Side-chain swaps in an antibody against a GOLD domain-containing protein

The target was a GOLD domain-containing protein from the Parcubacteria group, possibly a single domain of it: MKEVFIHGFKIKYEESEQAGVNYLLNDLDVNESRVFFDQARDKKYVEFEDDKEGQYTLSYNREGSYTLIRRS

The starting binder was an antibody Fv, numbered sequentially along its heavy and light chains: VH: EVQLVESGGGLVQPGGSLRLSCAASGYTFRIYQNNWVRQAPGKGLEWVGDIISRLPTANYNQNFKDRFTISRDKSKNTAYLQMNSLRAEDTAVYYCARVFLGDGSPPAFEYWGQGTLVTVSS VL: DIQMTQSPSSLSASVGDRVTITCRASESIEGGLFNSLNWFQQKPGKAPKLLIYSTSSLQSGVPSRFSGSGSGTDFTLTISSLQPEDFATYYCHQWSLSSSAFGQGTKVEIK

The predicted pose of the binder on its target:
Amino acid sequence: MKEVFIHGFKIKYEESEQAGVNYLLNDLDVNESRVFFDQARDKKYVEFEDDKEGQYTLSYNREGSYTLIRRS
Amino acid sequence: EVQLVESGGGLVQPGGSLRLSCAASGYTFRIYQNNWVRQAPGKGLEWVGDIISRLPTANYNQNFKDRFTISRDKSKNTAYLQMNSLRAEDTAVYYCARVFLGDGSPPAFEYWGQGTLVTVSS
Amino acid sequence: DIQMTQSPSSLSASVGDRVTITCRASESIEGGLFNSLNWFQQKPGKAPKLLIYSTSSLQSGVPSRFSGSGSGTDFTLTISSLQPEDFATYYCHQWSLSSSAFGQGTKVEIK
Repeated sequence: MKEVFIHGFKIKYEESEQAGVNYLLNDLDVNESRVFFDQARDKKYVEFEDDKEGQYTLSYNREGSYTLIRRS
Repeated sequence: EVQLVESGGGLVQPGGSLRLSCAASGYTFRIYQNNWVRQAPGKGLEWVGDIISRLPTANYNQNFKDRFTISRDKSKNTAYLQMNSLRAEDTAVYYCARVFLGDGSPPAFEYWGQGTLVTVSS
Repeated sequence: DIQMTQSPSSLSASVGDRVTITCRASESIEGGLFNSLNWFQQKPGKAPKLLIYSTSSLQSGVPSRFSGSGSGTDFTLTISSLQPEDFATYYCHQWSLSSSAFGQGTKVEIK
């Protein structure tokens, strides 16, 4: 599983989630992107859609990292 | 210029239901938080709940979470407040307010609608 | 759930007076991107108007006679020289991404 830091948040993902990583890192600004991580930490996971109708789950892991999974 | 317009208020009997709408026009941001705030006649402001765009996430004032549901229609940039089992004490002006969550935006209710009156009376 | 307590509930003042309104939070407000203390003005029949955000930042278009200060649990709105258009009700407001709370309001009236 690959790892990347997006605005100080550590994300675990696979190649199928690369578009979702790019959305959180590049398409959103830092303040917009941090909303997703804050809400995933608060609610343990969130589901979201990128601008191209990609569907994802962002989950908060017990060690403080996040896991990004593409659903469709 | 961003504008918020509430609609759906009116007279309803106790036990009834109403759905309020908050439509945004003008420039809109991708990530924003739409809030519902109410004000009973002669009383202060009371936060009802919120929903954040692009996430199916709503938060509620504990007093309302069993009777009220907040949702949005992403294709129309519209938020909704569904109110069920209405009581006389729910009589109030209902406002929508937005926080835009992009760079440079204040972390506060910068934009407000005009409000829509809900009257719950026999 | 943070509760906000404003003081006083009402006050009478003359044009030119210095007015101070205080607000106490039940828990510390640390500030930052997703947690803030704000101040609103509301006139009868109108929606609230943002005056101060993030404790002390003046909203665009708001006169410089308004100022905010404080930290932790104690916050203050000051009007340095009250003007006729400032007779209104003022609310403090704690905002977070997951909840928010208003003080009960302070009505500022003509003496």

The site was a largely helical patch of the target, with hydrophobic Leu28, Val35 and Phe36 among many acidic residues, next to a strand running from Val46 to Asp50. Every structure and binding effect here was computed, and none was measured. Each candidate was built on the best design so far, the incumbent, and compared with it.

The first swap was heavy Leu55→Met, in CDR-H2, where leucine lay against target Phe36, Gln39 and Val46. Predicted binding was greatly improved, and this became the incumbent. Methionine kept the same partners, while heavy Arg54 gained a backbone hydrogen bond with target Glu49 and heavy Ile52 loosened its contacts. The flexible, unbranched side chain may have let the loop settle against the strand.

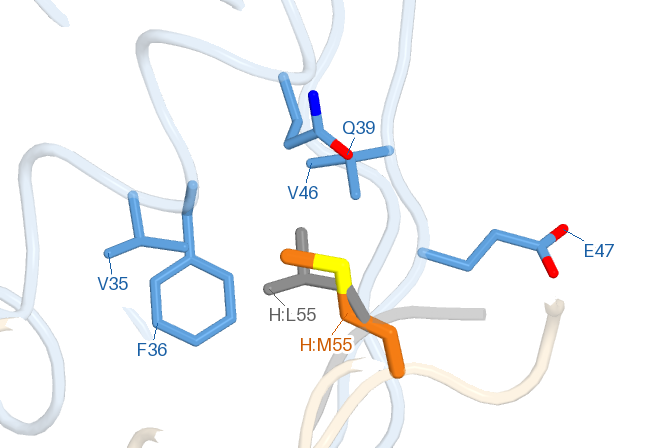
Heavy Leu55→Met near target Phe36, Gln39 and Val46, with the old side chain gray, the new one orange and target residues blue. Dashes in these pictures mark polar contacts in a single prediction; the text goes by what most predictions agree on, which may be fewer bonds.

Next came four heavy swaps together: Arg30→Ser, Ile31→Phe, Arg54→Gly and Met55→Leu. The arginines had formed salt bridges with target Glu32 and Asp51, respectively, and the other two had covered the area around target Phe36. The candidate ranked far lower. The model could not place it with confidence, so there were no reliable new contacts, and no single swap could be blamed.

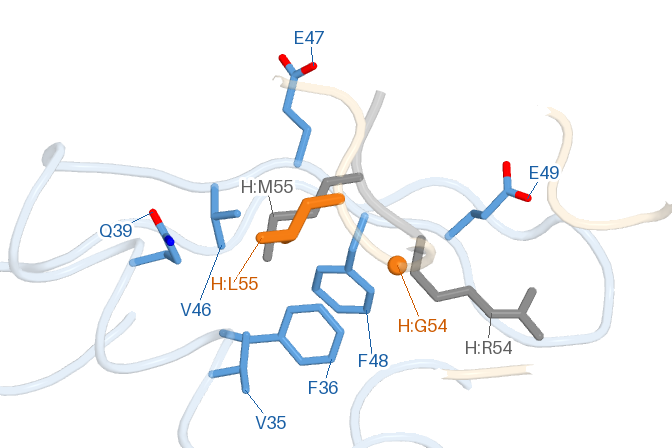
Heavy Met55→Leu and Arg54→Gly near target Phe36, Val46 and Glu49.

Light Ser98→Tyr, in CDR-L3, replaced a serine that only grazed target Gln39 and Lys43. The modelled interface deteriorated. Tyrosine rested against both residues, and heavy Arg72 gained a salt bridge with target Glu49, so the contacts did not explain the loss. Perhaps a bulky ring suited this polar edge poorly.

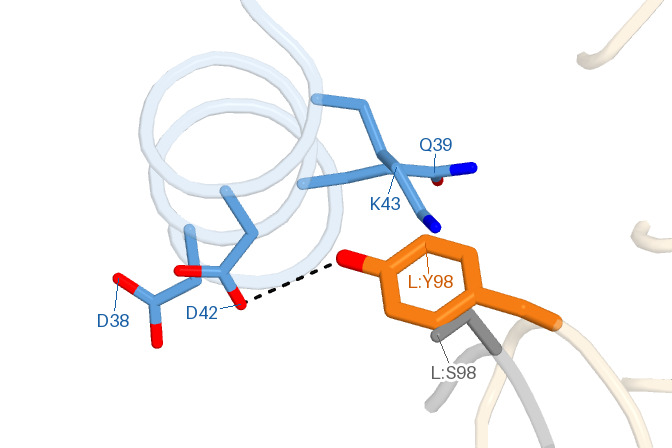
Light Ser98→Tyr beside target Gln39 and Lys43.

Heavy Ile52→Gln changed a CDR-H2 residue in marginal contact with target Val35. Predicted binding was essentially unchanged, and isoleucine stayed. Glutamine hydrogen-bonded to target Gln39, but heavy Met55 lost contact with target Phe36 and Gln39, possibly cancelling the benefit.

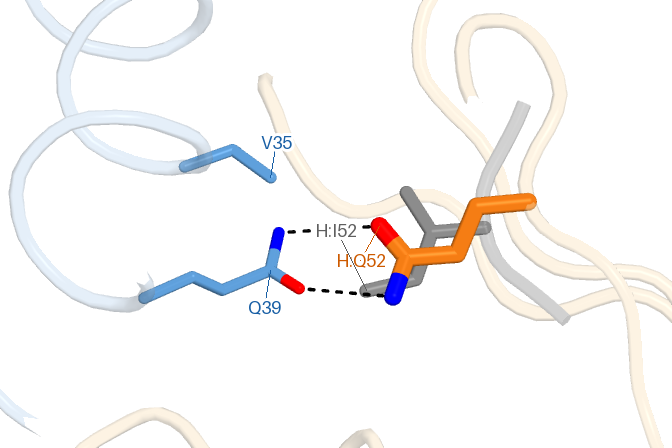
Heavy Ile52→Gln beside target Val35 and Gln39.

Heavy Arg54→Gly was then tried alone. Arginine had touched target Phe36, paired with Asp51 and bonded to Glu49 through its backbone. This candidate ranked higher and took over as incumbent. Glycine preserved the backbone bond, while heavy Arg30 traded its salt bridge with target Glu32 for one with Asp51 and gained a backbone bond to Glu32. Removing one arginine apparently made room for the other.

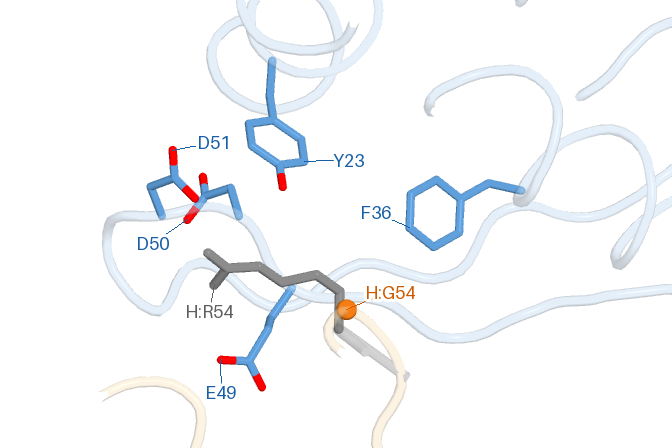
Heavy Arg54→Gly near target Phe36, Glu49 and Asp51.

In CDR-H3, heavy Gly102→Arg put a long side chain where glycine had skimmed target Asp29, Asn31 and Glu32. Predicted binding was sharply reduced. Arginine formed a salt bridge with target Asp29, but heavy Asp103 lost its backbone bond to that residue, and light Leu33 left target Asn31. The loop probably needed glycine's small size or flexibility to lie close.

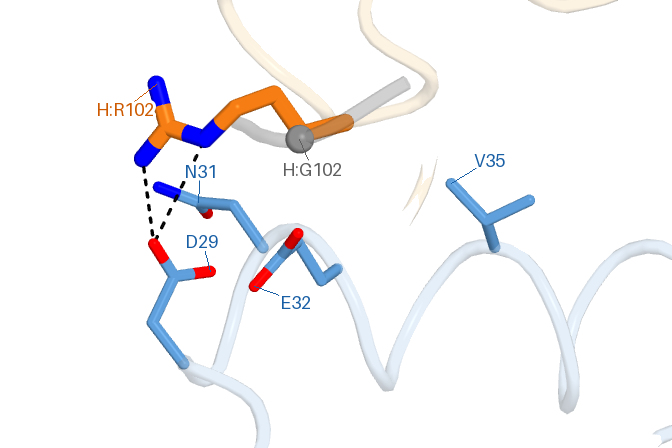
Heavy Gly102→Arg near target Asp29, Asn31 and Glu32, with the old binder laid onto the new pose.

Another candidate combined heavy Phe29→Ile, Gly54→Ser and Pro56→Met with light Leu97→Asp. On the target, the phenylalanine had brushed Asp29 and Glu32, the glycine had bonded to Glu49, the proline had rested on Glu47, and the leucine had covered Val35 and Gln39. The modelled interface deteriorated badly. Heavy Met56 added a backbone bond with target Glu47, but heavy Arg30 lost its salt bridge, and light Asp97 sat near target Asp42. Repulsion between those acids was one plausible cause, though it was not isolated.

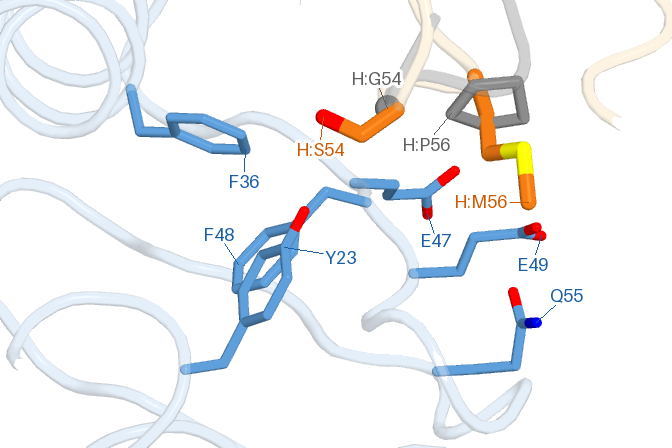
Heavy Gly54→Ser and Pro56→Met near target Phe36, Glu47 and Glu49.

Heavy Asp103→Arg reversed the charge of a CDR-H3 residue whose backbone bonded to target Asp29. Predicted binding was improved, giving a new incumbent. Arginine retained that bond and lay along target Asp29, Val30 and Asn31. No salt bridge appeared, so the gain likely came from added packing and from removing an acid beside an acidic surface.

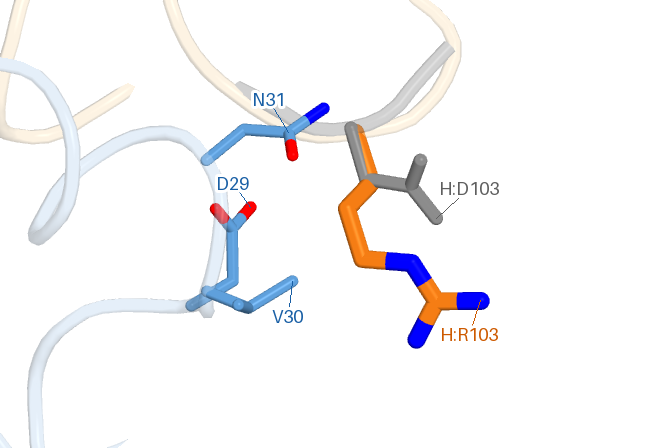
Heavy Asp103→Arg beside target Asp29, Val30 and Asn31.

Light Ser98→Asp altered a serine that now had no consistent target contact. The candidate ranked about level, and the incumbent held. Aspartate made a hydrogen bond to target Gln39 and a salt bridge with Lys43. Such bonds may barely repay the cost of displacing water.

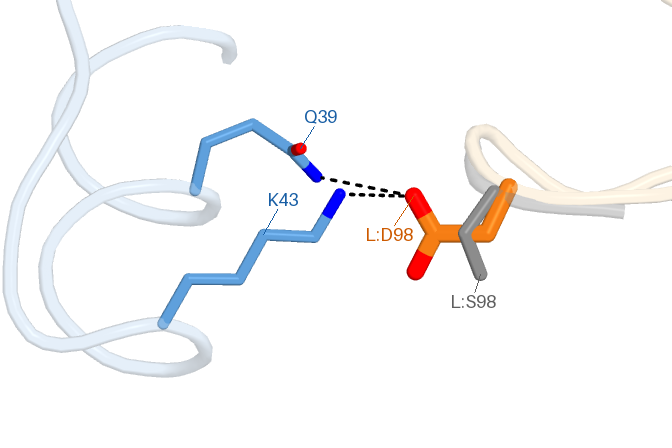
Light Ser98→Asp beside target Gln39 and Lys43.

Light Ser98→Asp then returned alongside heavy Phe29→Pro, Ile31→Val and Phe109→Met. Only the isoleucine, in CDR-H1, had been well engaged, against target Leu28, Glu32, Val35 and Phe36. The modelled interface improved, and all four swaps were carried forward. Valine kept those partners, and light Asp98 paired with target Lys43; heavy Pro29 hardly reached the target, and heavy Met109 made no lasting contact. Since the aspartate alone had been neutral, the heavy swaps probably contributed, but their shares could not be separated.

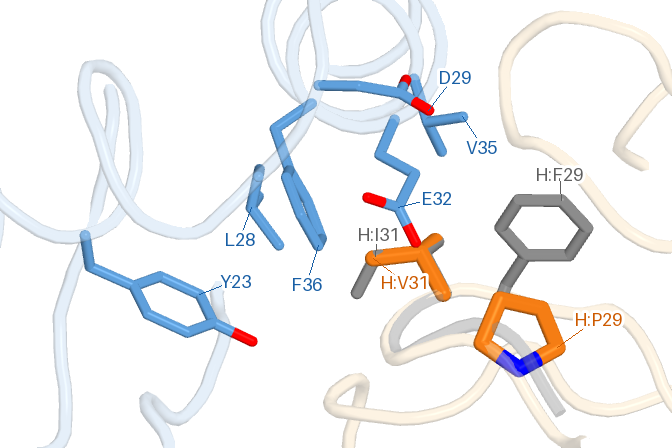
Heavy Ile31→Val and Phe29→Pro near target Leu28, Glu32, Val35 and Phe36.

Heavy Pro56→Thr replaced the CDR-H2 proline resting on target Glu47. Predicted binding scarcely moved, so proline remained. Threonine made only faint contact there, while heavy Lys74 picked up target Glu49, suggesting that this position had some latitude.

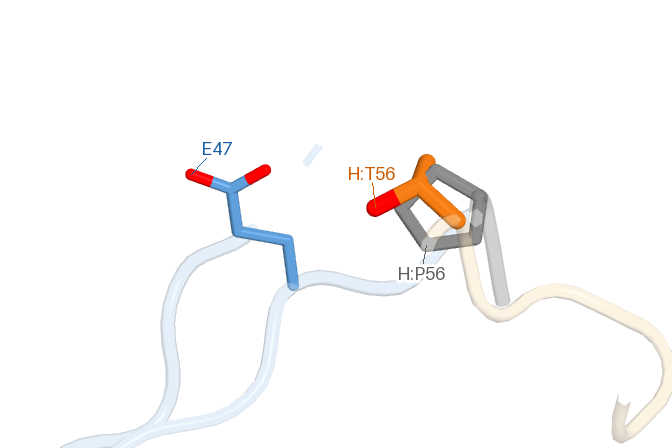
Heavy Pro56→Thr beside target Glu47.

Heavy Val31→Lys introduced a charge where valine nestled among target Leu28, Glu32, Val35 and Phe36. It ranked much lower. Lysine lost target Val35, as did heavy Ile52, and heavy Arg30 lost its contact with target Tyr23 and its backbone bond to Glu32. A long, charged side chain presumably fitted this mostly hydrophobic spot poorly.

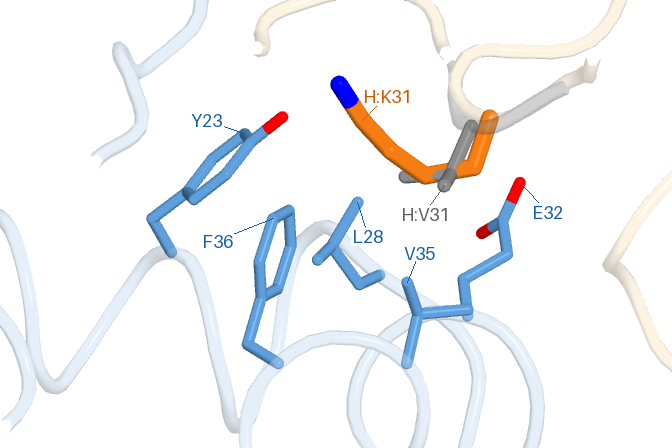
Heavy Val31→Lys among target Leu28, Glu32, Val35 and Phe36.

Heavy Ser53→Gln and Gly54→Gln came next, with light Phe34→Ser and Asp98→Asn. The heavy pair had grazed target Phe36 and bonded to Glu49; the light phenylalanine had covered target Arg34, Val35 and Asp38, and the aspartate had paired with Lys43. Predicted binding was reduced. Heavy Gln54 and light Asn98 hydrogen-bonded to target Tyr23 and Gln39, respectively, but light Ser34 held nothing steadily and heavy Arg30 lost contacts. Lost aromatic packing or crowding at heavy 54 could each have contributed.

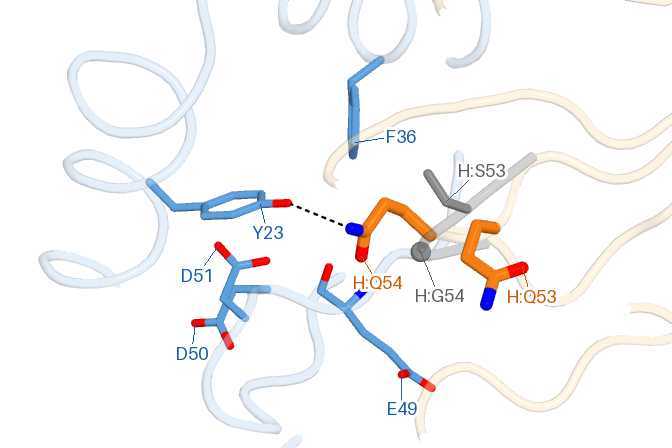
Heavy Gly54→Gln and Ser53→Gln near target Tyr23, Phe36 and Glu49.

Heavy Val31→His placed a polar ring at the valine's seat against target Leu28, Glu32, Val35 and Phe36. The modelled interface deteriorated markedly. Histidine reached only the first two, and heavy Arg30 again lost contacts, although heavy Lys74 gained hydrogen bonds. Together with the lysine result, this suggested a need for a compact, nonpolar residue.

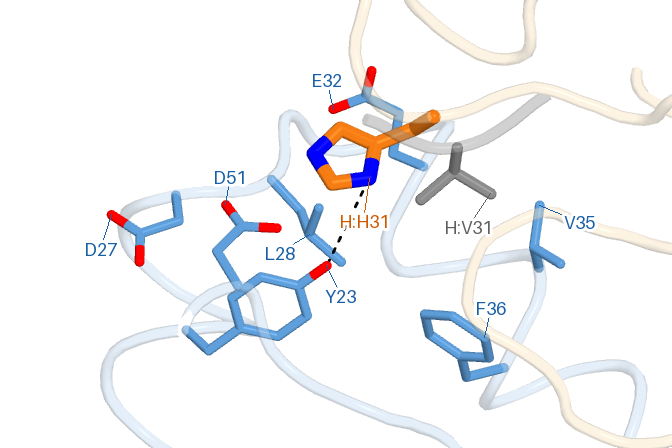
Heavy Val31→His near target Leu28, Glu32, Val35 and Phe36.

Light Leu33→Phe enlarged a CDR-L1 residue lying against target Asn31 and Arg34. The ranking stayed about the same, and leucine was kept. Phenylalanine touched only target Asn31, so the extra bulk seemed to add nothing.

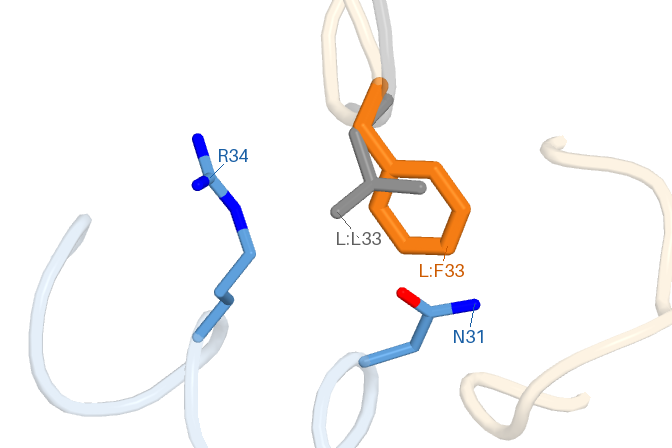
Light Leu33→Phe beside target Asn31 and Arg34.

The best design overall carried heavy Phe29→Pro, Ile31→Val, Arg54→Gly, Leu55→Met, Asp103→Arg and Phe109→Met, plus light Ser98→Asp. It ranked far higher than the start, with a confidently modelled interface. Its sequence was: VH: EVQLVESGGGLVQPGGSLRLSCAASGYTPRVYQNNWVRQAPGKGLEWVGDIISGMPTANYNQNFKDRFTISRDKSKNTAYLQMNSLRAEDTAVYYCARVFLGRGSPPAMEYWGQGTLVTVSS VL: DIQMTQSPSSLSASVGDRVTITCRASESIEGGLFNSLNWFQQKPGKAPKLLIYSTSSLQSGVPSRFSGSGSGTDFTLTISSLQPEDFATYYCHQWSLDSSAFGQGTKVEIK

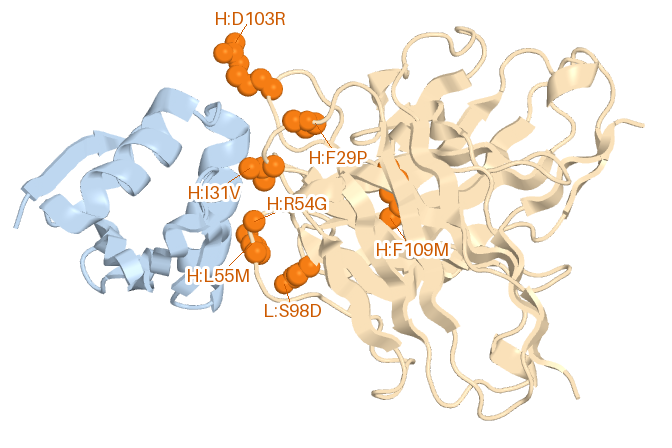
The final complex, with the target pale blue, the binder pale orange and side chains differing from the start as orange spheres.

The predictions favored nonpolar cover over target Val35 and Phe36, with a compact aliphatic residue at heavy 31 and methionine at heavy 55. Heavy Leu101 and light Phe34 and Leu97 completed that cover, though none was tested alone. They also favored glycine at heavy 54, whose backbone met target Glu49 while heavy Arg30 reached Asp51, and glycine at heavy 102 followed by arginine at 103, lying along target Asp29 to Asn31.

The swaps to avoid, by these predictions, were lysine or histidine at heavy 31, arginine at heavy 102, tyrosine at light 98 and, less certainly, an acid at light 97. A new hydrogen bond or salt bridge was not enough by itself: the single swaps that improved predicted binding all preserved their position's packing or its backbone bond to the target.